Substitutions in a minibinder against a Mageeibacillus indolicus HMA domain-containing protein

The target was an HMA domain-containing protein from Mageeibacillus indolicus.

Target sequence: MSLFGIKPNNNKYEITLHVKGMMCSHCEAMVNKALDVIPGIISHSAAAATGEVRIIAGEVLSEEMLAGAVTGLGYQLIDYQIRKL

Starting binder sequence: SSSIERFLDRAERKLRGLSGSEKLKIAMAAFIILFSMAKRLDRETIERFVERIKRILVRQGFSRREAEEILRRAIDIVFRN

Predicted starting complex, target first:
Amino acid sequence: MSLFGIKPNNNKYEITLHVKGMMCSHCEAMVNKALDVIPGIISHSAAAATGEVRIIAGEVLSEEMLAGAVTGLGYQLIDYQIRKL
Amino acid sequence: SSSIERFLDRAERKLRGLSGSEKLKIAMAAFIILFSMAKRLDRETIERFVERIKRILVRQGFSRREAEEILRRAIDIVFRN
Repeated sequence: MSLFGIKPNNNKYEITLHVKGMMCSHCEAMVNKALDVIPGIISHSAAAATGEVRIIAGEVLSEEMLAGAVTGLGYQLIDYQIRKL
Repeated sequence: SSSIERFLDRAERKLRGLSGSEKLKIAMAAFIILFSMAKRLDRETIERFVERIKRILVRQGFSRREAEEILRRAIDIVFRN
């Protein structure tokens, strides 16, 4: 499944990120807005209190891409974990 | 190509209504996402993305010089280590 326009049929992945620098609810909103542009994400949430971002996606989203996106917002990706659901 | 256009349309919609600093951050993140996914495309296709992205940024209120700088920074992040 390509991120550019093809929905997966049955594949779901849980991606958990830990992000340094996300300190407030405004920061949560910025992370959520950036994730909204990624095709293939089914749901996502960001929690500034823990620095945790959880993503449910229909395909694998690479650590490199997500680290870059977080860097573009001004934050730093510390950890990336993925598991197939 | 229509998948890339849909991505760019989505990015443009997310930029509307944001403050200037928020637009910069979301634009940076969106274009890093795009270039990360497009790393294996040929140079002509990448340059077509660049021109489309410049037009989006100018419509969002950035000068052409600002748009070029945003693009340079996004590319540097993706293609440097």

All structures were computed rather than measured, so every effect on binding is a prediction.

In round 1, scoring of the binder substitution serine 36 to alanine placed it far below the starting design, the first baseline. Ser36, in helix 2, had rested against target Met65, whereas alanine held no steady contact. Losing the hydroxyl may have left the side chain too short to reach.

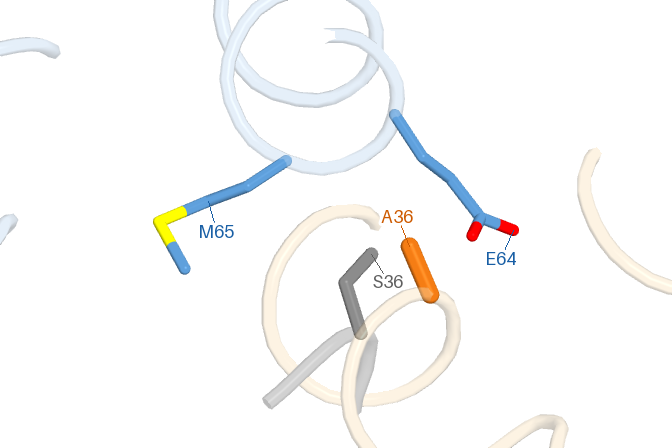
Serine 36 to alanine, with the old side chain in gray, the new one in orange, and target Glu64 and Met65 in blue. The close-ups each come from a single predicted structure, whose polar contacts are dashed; the description keeps to bonds found in a majority of the models.

In round 2, the modeled glutamate 22 to tyrosine variant bound far less favorably than the baseline. Glu22, in helix 2, had lain against target His26 and Met30. The variant could not be placed reliably on the target, suggesting that a bulky ring was a poor replacement for the flexible acid.

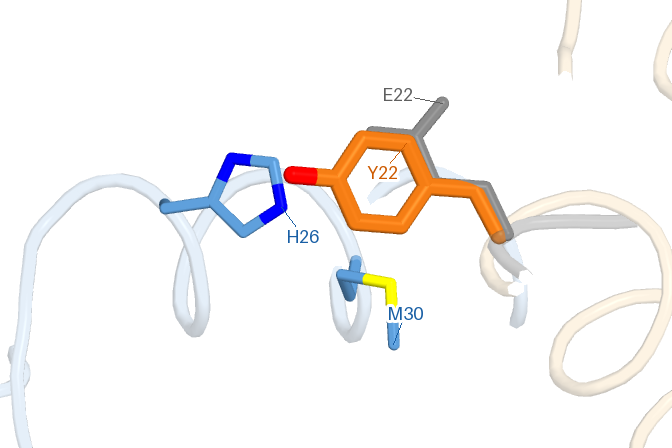
Glutamate 22 to tyrosine, beside target His26 and Met30.

With phenylalanine 7 changed to glutamine in round 3, the binder was predicted to bind far less readily. Phe7, in helix 1, had covered target Val37 and Pro39, and no dependable binding arrangement emerged with glutamine. A polar amide probably suited this nonpolar patch poorly.

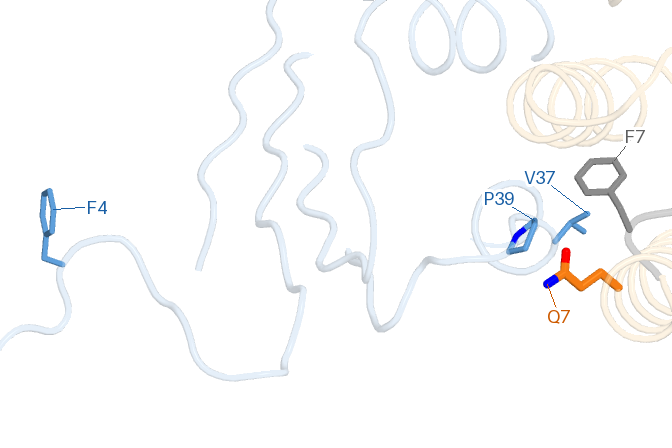
Phenylalanine 7 to glutamine, with target Phe4, Val37 and Pro39.

In round 4, the glutamate 22 to threonine variant performed far worse than the baseline in the predictions. Threonine only grazed target His26 and Lys33 and gave up the contact with Met30. Although polar, it appeared to lack the reach or charge of glutamate.

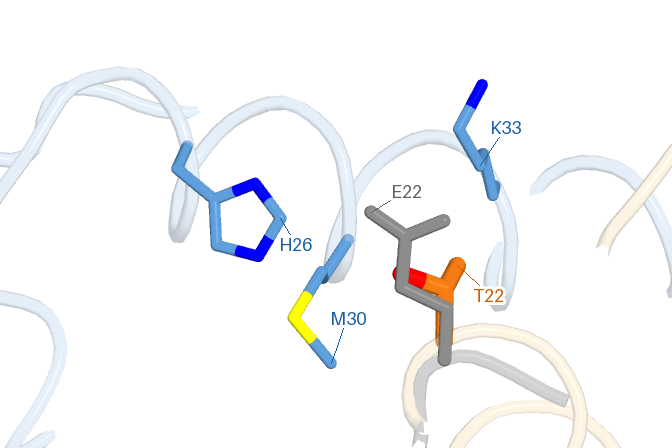
Glutamate 22 to threonine, with target His26, Met30 and Lys33.

Scoring of glutamate 22 to isoleucine in round 5 placed it far below the baseline. The contacts with target His26 and Met30 gave way to an uncertain pose. Aromatic, small polar and aliphatic replacements had all fared badly, pointing to a need for a long, acidic side chain.

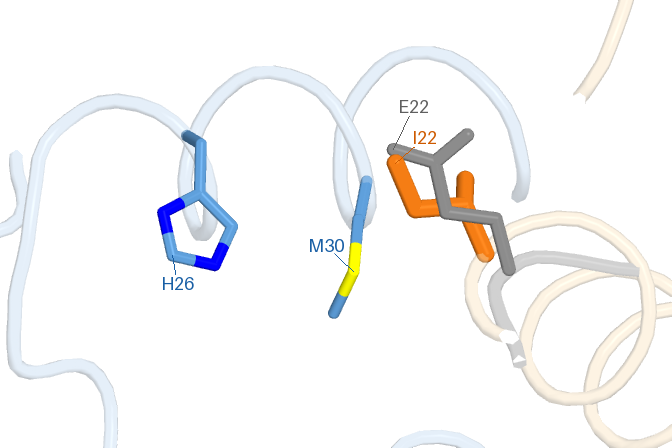
Glutamate 22 to isoleucine, near target His26 and Met30.

In the round 6 models, the phenylalanine 7 to leucine variant bound more favorably and became the baseline. Leucine kept the contacts with target Val37 and Pro39, while binder Lys14 shifted its packing from target Val37 to Lys33. Together with the glutamine result, this suggested that the site needed a hydrophobic group but not an aromatic ring.

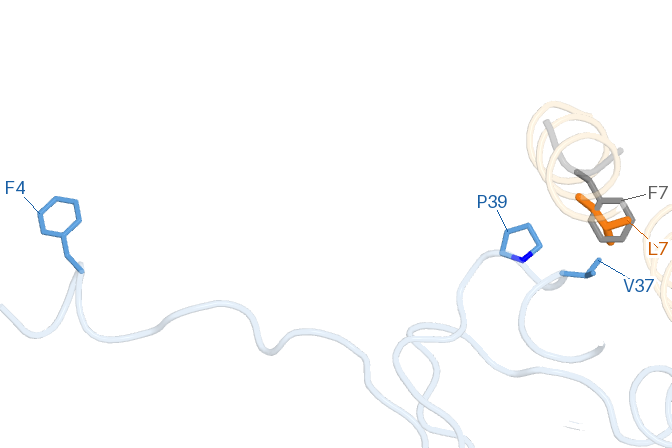
Phenylalanine 7 to leucine, with target Phe4, Val37 and Pro39.

With alanine 29 changed to serine in round 7, the binder was predicted to bind more readily, and the substitution was kept. Ala29, in helix 2, had touched target Ala69 and Leu73. Serine retained both, reached target Gly72 and formed a hydrogen bond to the backbone of Ala69. A small hydroxyl can engage backbone in a tight space, which may have helped in this particular sequence.

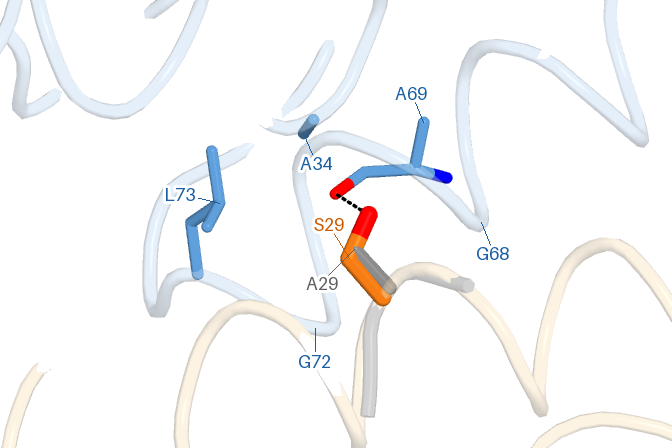
Alanine 29 to serine, among target Ala69, Gly72 and Leu73.

Round 8 combined aspartate 9 to arginine with isoleucine 26 to leucine. The variant performed better than the baseline in the predictions, and both substitutions were carried forward. Position 9, in helix 1, had no steady target contact before or after. In helix 2, Leu26 stayed against target Lys33 and Ala34 but lost the isoleucine's contact with Met30.

Elsewhere, binder Glu22 gained a hydrogen bond to target His26, and binder Ser3 and Met37 met target Pro39. Binder Arg10 lost a hydrogen bond to the backbone of target Asp36, and binder Lys14 and Lys25 left target Lys33 and Met30, respectively. The benefit may have come from this rearrangement, but neither substitution could be credited alone.

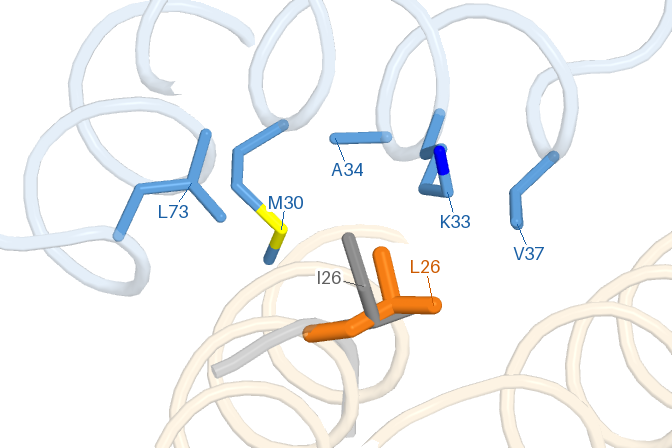
Isoleucine 26 to leucine, with target Met30, Lys33 and Ala34.

Scoring of serine 29 to alanine in round 9 placed it about level with the baseline, which kept serine. Alanine still touched target Ala69 and Leu73 but lacked the hydrogen bond and the contact with target Gly72. These seemed dispensable in the current sequence, and the contacts did not explain the difference from round 7.

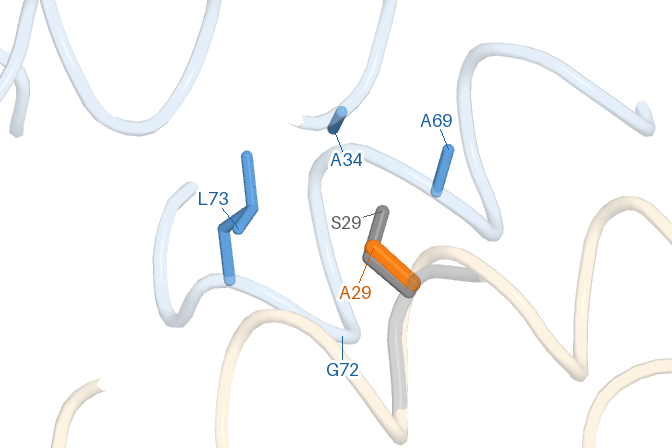
Serine 29 to alanine, among target Ala69, Gly72 and Leu73.

In the round 10 models, lysine 25 to arginine together with serine 29 to alanine bound about as favorably as the baseline and was not adopted. Lys25, in helix 2, had leaned on target Leu73. Arginine kept that contact and added hydrogen bonds to the Leu73 backbone and target Tyr75, while position 29 again lost its bond to target Ala69.

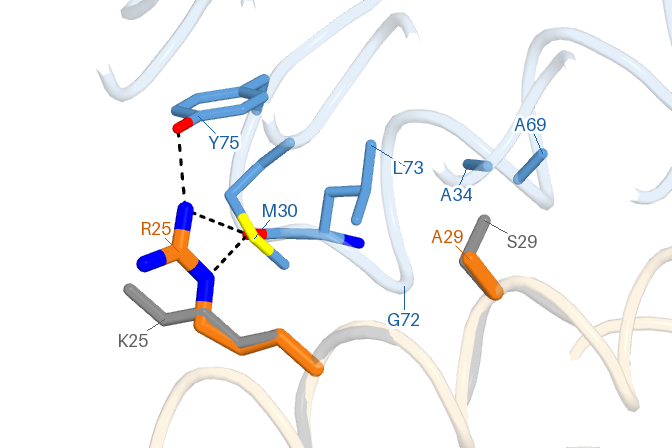
Lysine 25 to arginine and serine 29 to alanine, with target Ala69, Leu73 and Tyr75.

With isoleucine 32 changed to leucine in round 11, the binder was predicted to bind less readily. This helix 2 position kept its contact with target Gly68 and added Thr71, and binder Ser36 reached target Glu64. However, binder Ser3 and Met37 both left target Pro39, so the altered branching may have improved local packing at the expense of the wider fit.

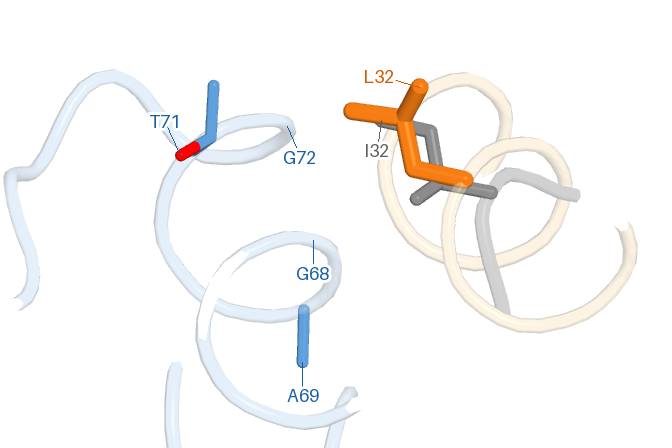
Isoleucine 32 to leucine, beside target Gly68 and Thr71.

In round 12, alanine 11 to valine combined with serine 29 to alanine performed worse than the baseline in the predictions. Val11, in helix 1, touched target Val37 as alanine had, and binder Ala30 joined it there. Binder Ser3 and Leu7 lost target Pro39, and binder positions 10 and 29 lost their hydrogen bonds to the target backbone at Ile38 and Ala69. Because the change at position 29 had been neutral alone, crowding by valine was the likelier cause.

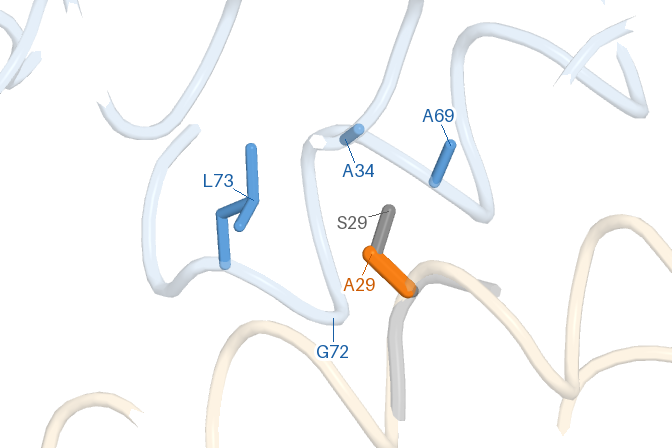
Serine 29 to alanine, with target Ala34, Ala69, Gly72 and Leu73.

Scoring of glutamine 60 to arginine in round 13 placed it far below the baseline. Neither side chain at this helix 3 position made steady contact with the target, so the contacts left the large drop unexplained.

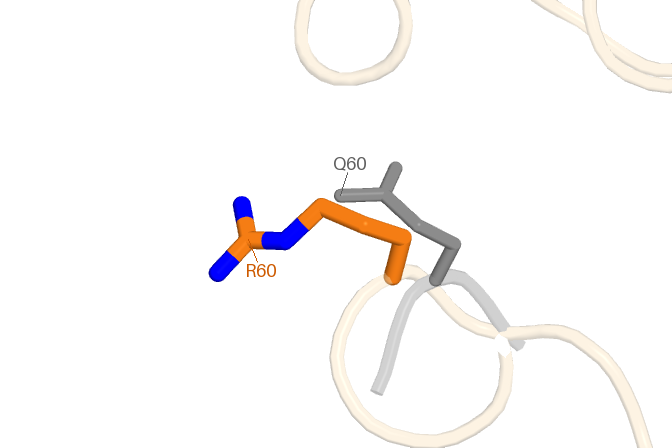
Glutamine 60 to arginine, with no target residue near enough to be drawn.

In the round 14 models, arginine 10 to tyrosine with valine 78 to threonine bound far less favorably than the baseline. In helix 1, Tyr10 lay against target Asp36 and Val37 but lacked the arginine's hydrogen bond to the backbone of target Ile38. In helix 4, Thr78 lost the valine's faint contact with target Glu64. Binder Leu7 and Ala11 left target Pro39 and Val37, respectively, although binder Ala30 and Ile33 gained target Val37 and binder Ile77 gained target Thr71. Either substitution could have been responsible.

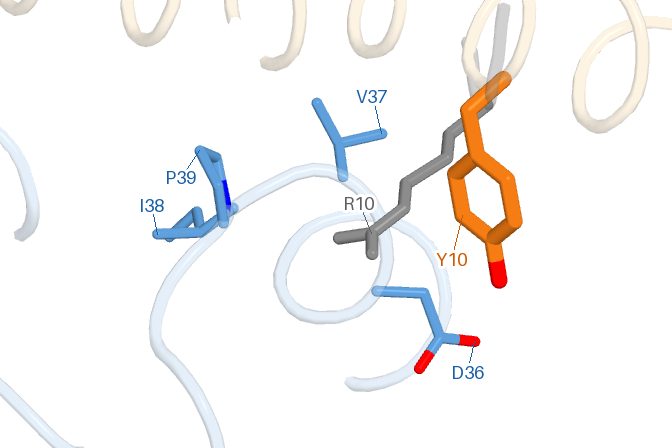
Arginine 10 to tyrosine, along target Asp36, Val37, Ile38 and Pro39.

Given arginine 10 to leucine and alanine 30 to valine in round 15, the binder was predicted to bind much as before, and the baseline stood. Leu10 kept target Val37 without the bond to Ile38, while Val30, in helix 2, turned a marginal contact with Val37 into a steady one. Binder Lys14 gained target Lys33, and binder Leu7 and Ala11 lost the same contacts as in round 14. The hydrogen bond was apparently either dispensable or offset by the new packing.

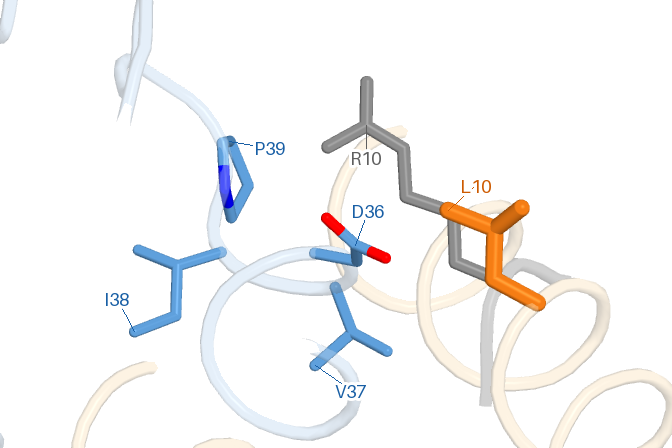
Arginine 10 to leucine, near target Val37 and Ile38.

In round 16, leucine 7 to phenylalanine combined with arginine 10 to lysine performed worse than the baseline in the predictions. Phe7 held target Val37 but not Pro39, and Lys10 bonded to the target backbone at Asp36 instead of Ile38. Binder Ser3 and Ala11 also lost their contacts with target Pro39 and Val37. The result agreed with the earlier preference for leucine, though the lysine's share was unknown.

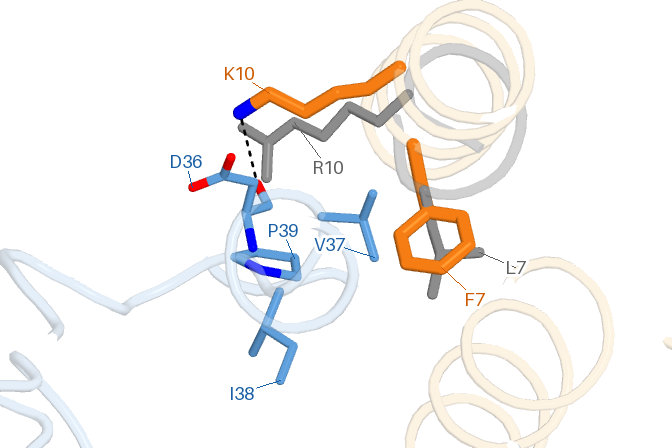
Leucine 7 to phenylalanine and arginine 10 to lysine, with target Asp36, Val37, Ile38 and Pro39.

Scoring of serine 2 to arginine with serine 29 to alanine in round 17 placed the pair about level with the baseline, and neither was kept. Position 2, in helix 1, made no steady target contact in either form. Losing the bond to target Ala69 and the contact with Gly72 again appeared to cost little.

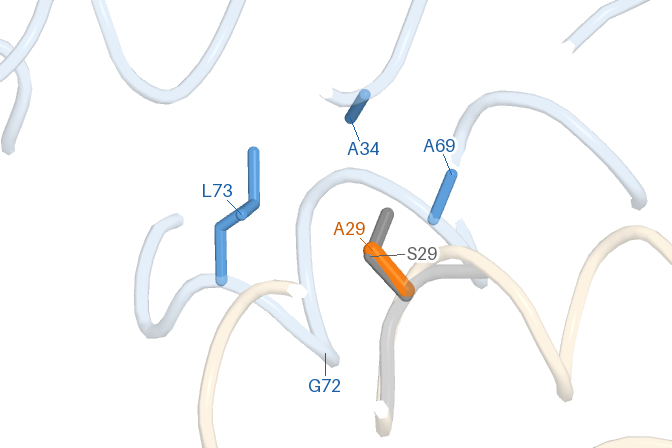
Serine 29 to alanine, near target Ala69, Gly72 and Leu73.

In the round 18 models, the lysine 25 to arginine variant bound about as favorably as the baseline, which retained lysine. Arginine preserved the packing against target Leu73 and again bonded to its backbone and to target Tyr75. Such bonds may barely repay the cost of displacing water and immobilizing a long side chain.

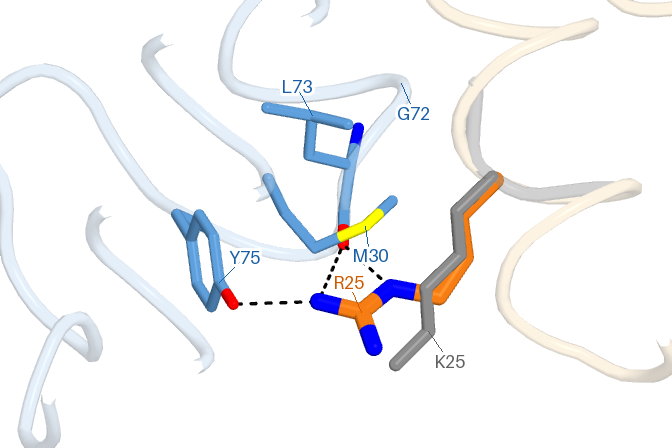
Lysine 25 to arginine, beside target Leu73 and Tyr75.

With isoleucine 33 changed to glutamate in round 19, the binder was predicted to bind far less readily. Ile33, in helix 2, had nestled among target Ile38, Met65 and Ala69, and the variant yielded no trustworthy pose. Burying a charge in this hydrophobic pocket was probably too costly.

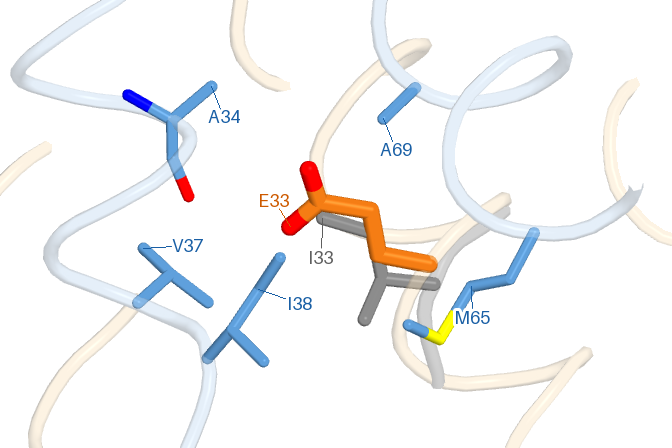
Isoleucine 33 to glutamate, laid onto the earlier design's pose, with target Ile38, Met65 and Ala69.

The best design overall came from round 8 and carried Leu7, Arg9, Leu26 and Ser29. It was predicted to perform far better than the starting design, and its interface was modeled with confidence.

Final binder sequence: SSSIERLLRRAERKLRGLSGSEKLKLAMSAFIILFSMAKRLDRETIERFVERIKRILVRQGFSRREAEEILRRAIDIVFRN

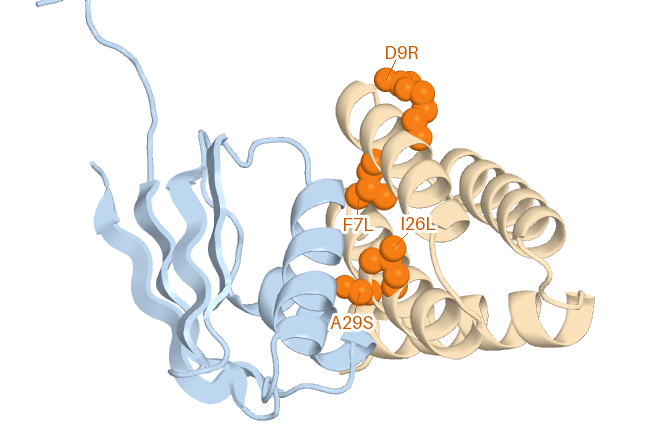
The whole final complex, with the target in pale blue, the binder in pale orange and side chains that differ from the start as orange spheres.

The predictions favored an interface carried by binder helices 1 and 2, with aliphatic side chains on the target's nonpolar surfaces: Leu7 on target Val37 and Pro39, Ile32 over target Gly68, and Ile33 among target Ile38, Met65 and Ala69. Binder Leu26, against target Lys33 and Ala34, was favored together with Arg9. Among polar binder residues, the models preferred Glu22 beside target His26 and Ser36 beside target Met65, while Lys14 and Lys39, never varied, formed salt bridges with target Asp36 and Glu64. Binder position 29 accepted a small serine or alanine, and position 25 either lysine or arginine.

The predictions disfavored polar or charged replacements at binder positions 7 and 33, every tested replacement of Glu22, leucine at 32, alanine at 36 and arginine at 60. Valine at 11 was also suspect, as was tyrosine at 10 paired with threonine at 78. Added contacts or hydrogen bonds did not by themselves ensure better predicted binding.